Edits to a minibinder against a Mucilaginibacter FAS1 domain-containing protein

The target is a FAS1 domain-containing protein from Mucilaginibacter.

Target sequence: MKKLLFMLFIVTASGGLCAQKSFAQAPVLLSGINDESDYYKFAALVRSAGIEADLKTAGTYTSLAPHNVLFRNMAPEKLDSLQNDKAKLAMVLKAHIIKGKFTKADIIKKLSLGKGKATLTNLLGQPLKLSLGADKALVVTDIKGNKANFLKFDITDPQGVIHGIDNVLMIGK

Starting binder sequence: SSPTLAEVEREARELDRAFKKALGTKEAQAIYLRFPRIQNALKTFGTLEQQMKKINEFRAELEAYIASQQ

All structures and outcomes described here come from computation, and none from measurement.

The first mutant, K20R, comes out behind the starting design in the prediction. In the binder's first helix, K20 forms a salt bridge with target D38, and arginine preserves it. Elsewhere, binder D16 no longer sits near the like charge of D38, and binder Y32 loses its hydrogen bond to target H67. These mixed changes leave the cause unclear. The starting design remains the template, the best design so far and the basis for the next mutant.

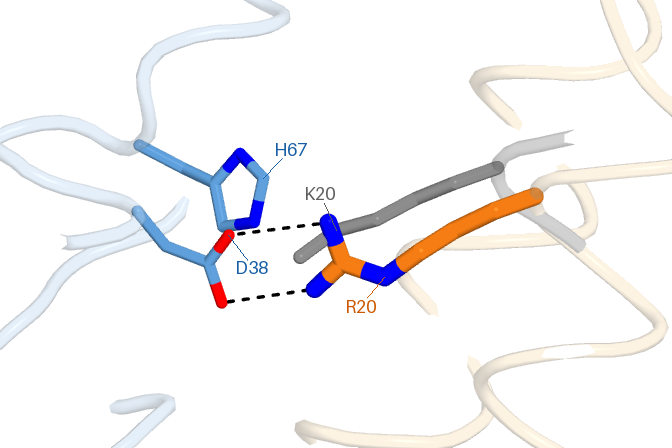
K20R, with the old side chain in gray, the new one in orange, and target residues D38 and H67 in blue. These views use one predicted model apiece and draw its polar contacts as dashes; some don't hold up in repeat predictions, and the text doesn't count them.

S2N leaves predicted binding essentially unchanged. Neither serine nor asparagine makes a lasting target contact from this loop at the binder's N terminus, and the edit is not kept.

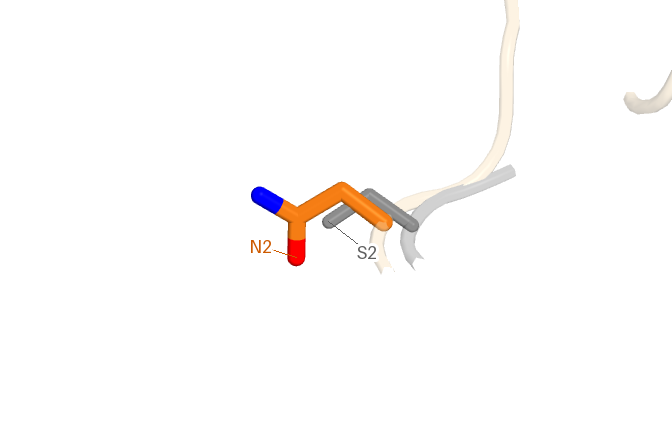
S2N, with no target residue near enough to be drawn.

Y32T+F45Y is computed to be strongly unfavorable. In the template's second helix, Y32 lies against target H67 and V69 and hydrogen-bonds to the former, while F45 rests on target L132, K136 and L138. The mutant cannot be placed reliably on the target. Threonine may be too short to replace the ring, or the added hydroxyl at position 45 may suit the leucines poorly.

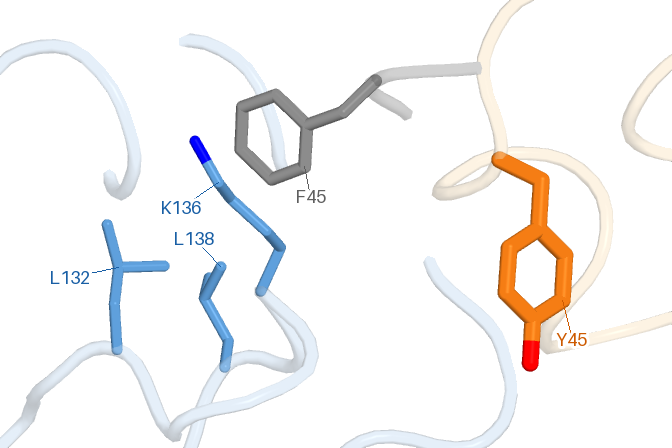
F45Y, overlaid on the template's pose, with target L132, K136 and L138.

With Q29K, predicted binding is much weaker. Q29, in the binder's second helix, touches target V69 and hydrogen-bonds to target N73. Lysine adds a positive charge and cannot accept a hydrogen bond, which may matter here, although the mutant's position is too uncertain to tell.

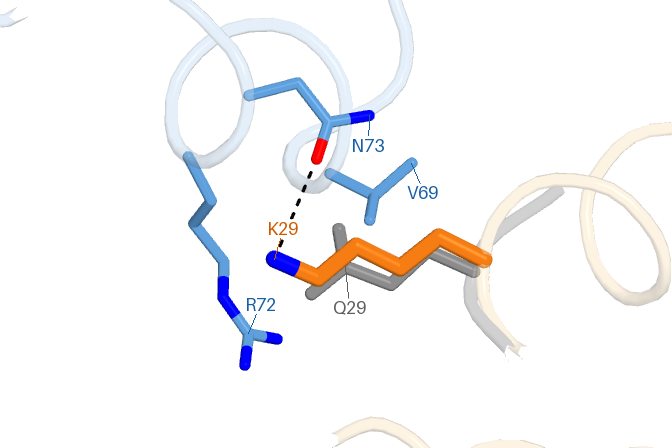
Q29K with target V69, R72 and N73.

P36D+N40H falls far behind the template in the prediction. Midway along the binder's second helix, P36 and N40 both meet target L151, and N40 also contacts target F153 and hydrogen-bonds to the backbone of target F150. No dependable arrangement emerges for the mutant. A carboxylate beside leucine could be costly, as could exchanging a well-fitted amide for a bulkier ring.

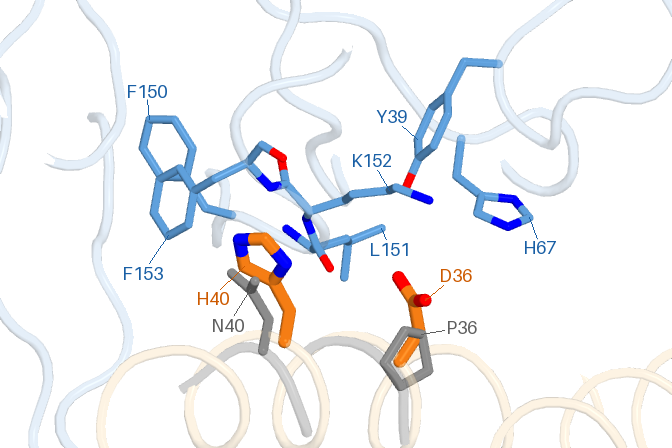
P36D+N40H, overlaid on the template's pose, with target residues including F150, L151 and F153.

Predicted binding is also far weaker for L23W+R37E. Binder loop residue L23 only grazes target R72, whereas R37, in the second helix, forms a salt bridge with target D135 and leans on target N149. Reversing the charge plausibly turns attraction into repulsion, but the mutant's geometry is unresolved and the large tryptophan may contribute.

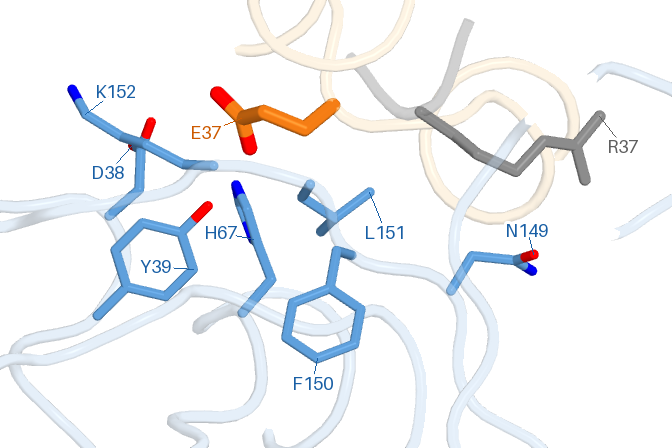
R37E, overlaid on the template's pose, with target residues including D38, N149 and L151.

A41R+F45H is computed to be highly unfavorable. In the binder's second helix, the small A41 sits against target A137, beside the leucine patch covered by binder F45. The mutant finds no well-defined placement. Arginine may crowd this close approach, and histidine offers the leucines a smaller, more polar ring.

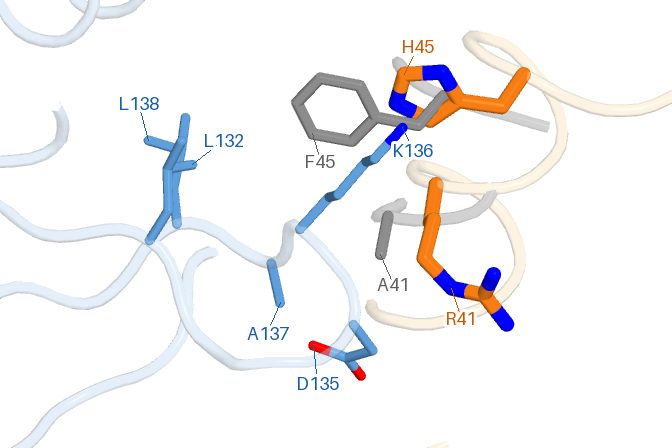
A41R+F45H with target L132, D135, K136, A137 and L138.

A22N+K53E comes out ahead in the prediction. Binder position 22 lies in a loop and position 53 in the third helix, and neither engages the target consistently before or after the change. The binder's net charge shifts in the negative direction, but the contacts do not explain the gain. Both edits enter the template.

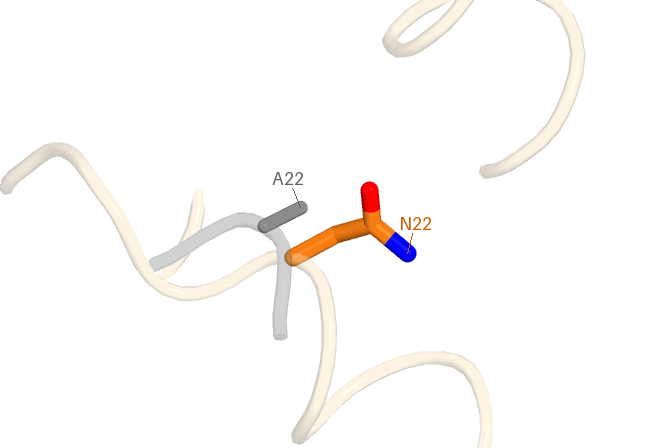
A22N, with no target residue close enough to show.

R37K+F45M is computed to be unfavorable relative to this new template. Binder K37 keeps the salt bridge to target D135 and the contact with target N149, and adds target A137. Binder I38 also comes against D135. Methionine at position 45 still reaches target L132 and K136 but misses L138, suggesting that a flexible chain covers this patch less well than a ring. Neither edit is retained.

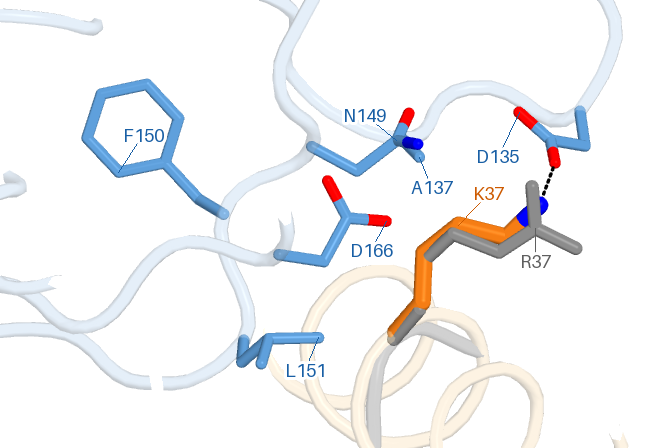
R37K with target residues including D135, A137 and N149.

For R37K+Q39M, predicted binding is stronger, and this mutant becomes the template. Binder K37 again pairs with target D135 and touches target A137 and N149, while position 39, in the same helix, has no persistent target contact as either residue. Binder F45 loses target K136 but keeps both leucines. The contrast with the previous mutant hints that F45M is a liability, although a benefit from Q39M could also account for it.

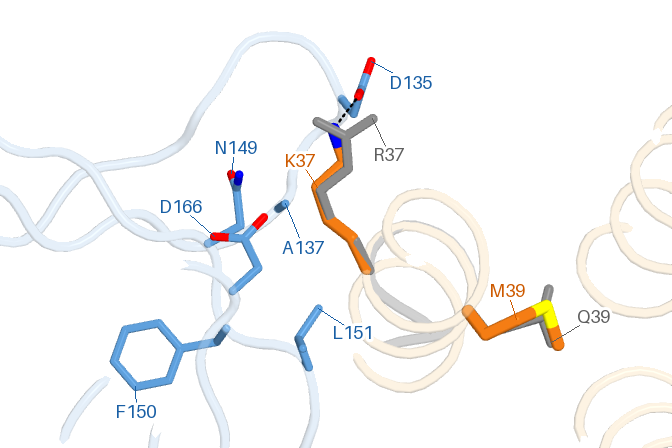
R37K+Q39M with target residues including D135, A137 and N149.

K43R comes out about level with the template in the prediction and is not adopted. Either side chain at this second-helix position merely brushes target K104. Binder Y32 loses its hydrogen bond to target H67 at no evident cost, which argues against blaming that loss alone for the K20R result.

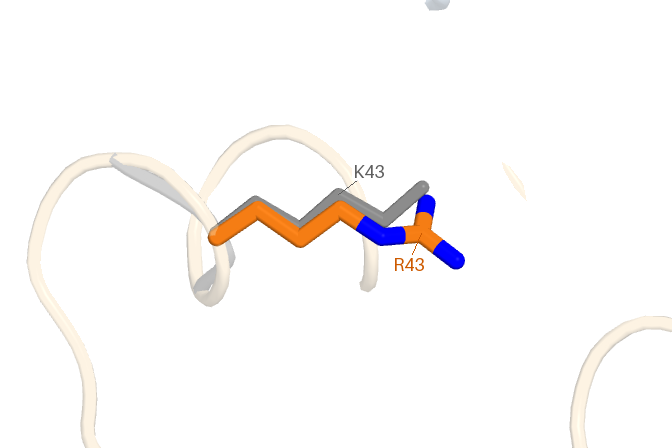
K43R, with no target residue within drawing range.

L23Q+F45M makes predicted binding much weaker. The template's loop residue L23 makes only glancing contact with target V69 and R72, while F45 covers target L132 and L138. The mutant's placement is unreliable. Every mutant that replaces F45 fares worse, which points to the phenyl ring, though each carries a second edit.

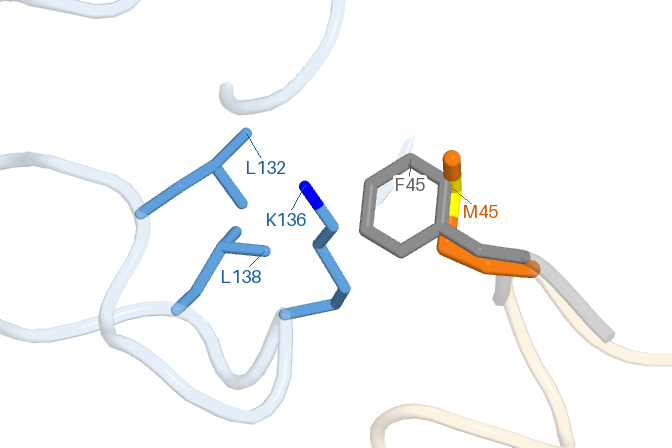
F45M, overlaid on the template's pose, with target L132, K136 and L138.

L33T+K37N comes out far behind in the prediction. In the binder's second helix, L33 lies against target H67 and K37 supplies the salt bridge to target D135. Threonine offers less nonpolar surface, and the short, neutral asparagine cannot form that bridge. Either change could explain why no convincing complex is modelled.

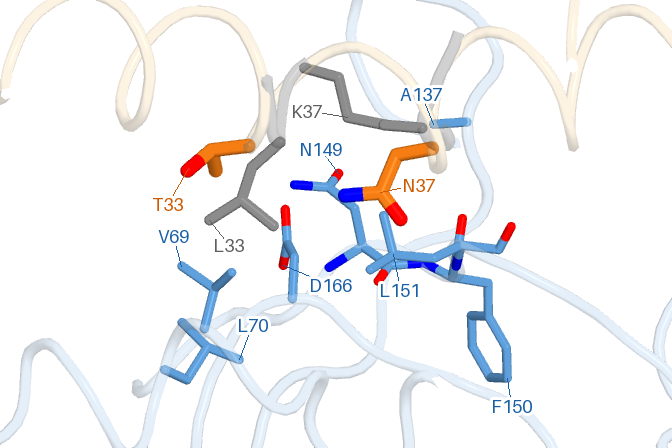
L33T+K37N, overlaid on the template's pose, with target residues including V69, A137 and N149.

P36L is computed to be favorable and joins the template. Both proline and leucine contact target L151, but leucine presents a larger nonpolar surface and restores a backbone NH within the second helix. Better packing or a more regular helix may therefore underlie the gain. Binder Y32 loses both its hydrogen bond and its packing with target H67, so these appear dispensable here.

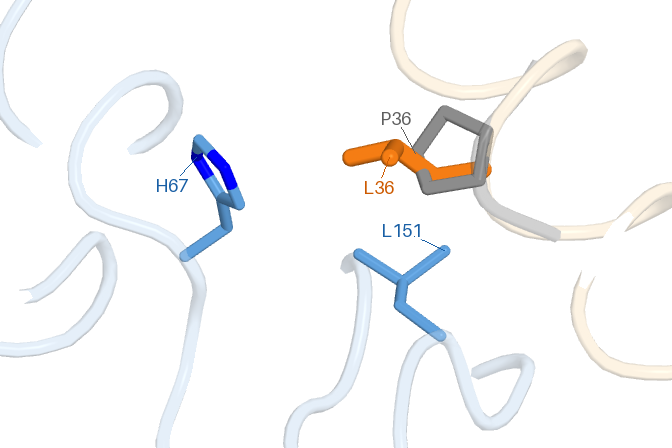
P36L with target H67 and L151.

Predicted binding is far weaker with L33A, which is not kept. In the template, L33 spans target H67 and V69, and with alanine the binder can no longer be positioned with any certainty. This single edit isolates the leucine's importance, probably because a methyl group cannot fill the same space.

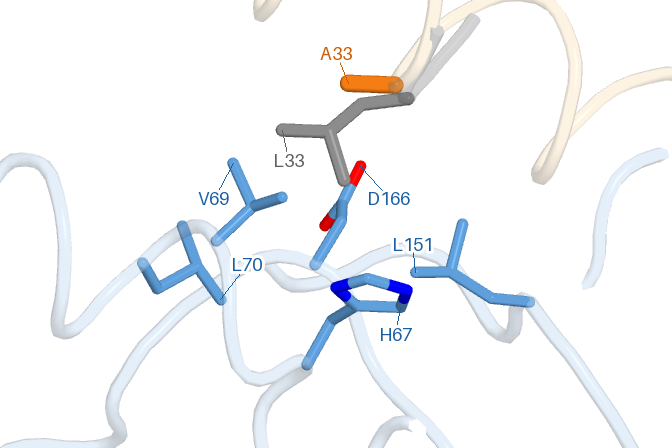
L33A, overlaid on the template's pose, with target residues including H67, V69 and L70.

The best design overall carries A22N+P36L+R37K+Q39M+K53E. It comes out far ahead of the starting design in the prediction, and its interface is modelled with confidence.

Final binder sequence: SSPTLAEVEREARELDRAFKKNLGTKEAQAIYLRFLKIMNALKTFGTLEQQMEKINEFRAELEAYIASQQ

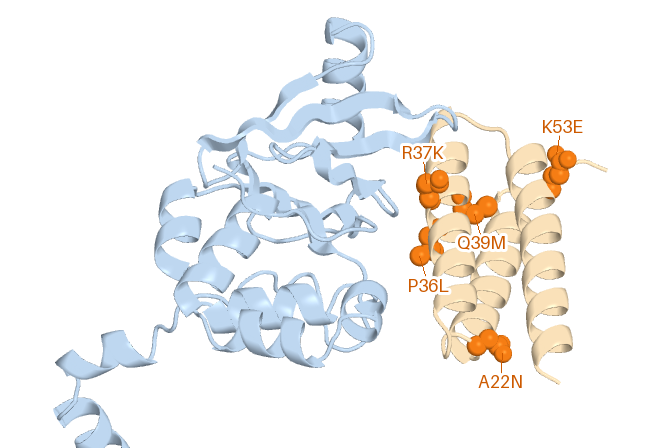
The final complex, with the target in pale blue, the binder in pale orange, and side chains that differ from the start as orange spheres.

Against this target, the predictions favor an interface carried by the binder's second helix, with nonpolar side chains along its length: L33 against target H67 and V69, L36 against target L151, a small A41 against target A137, and F45 against target L132 and L138. Polar binder residues complete the fit. They include a neutral Q29 beside target V69, a positive residue at position 37 for target D135, N40 bonded to the backbone of target F150, and T44, never edited, bonded to target K104. From the first helix, lysine is preferred over arginine at position 20, opposite target D38.

Single edits argue against lysine at binder position 29, alanine at 33 and retaining proline at 36. Paired edits argue, less conclusively, against threonine at 32, an acid at 36, loss of the positive charge at 37, bulkier residues at 40 and 41, and replacing the phenylalanine at 45.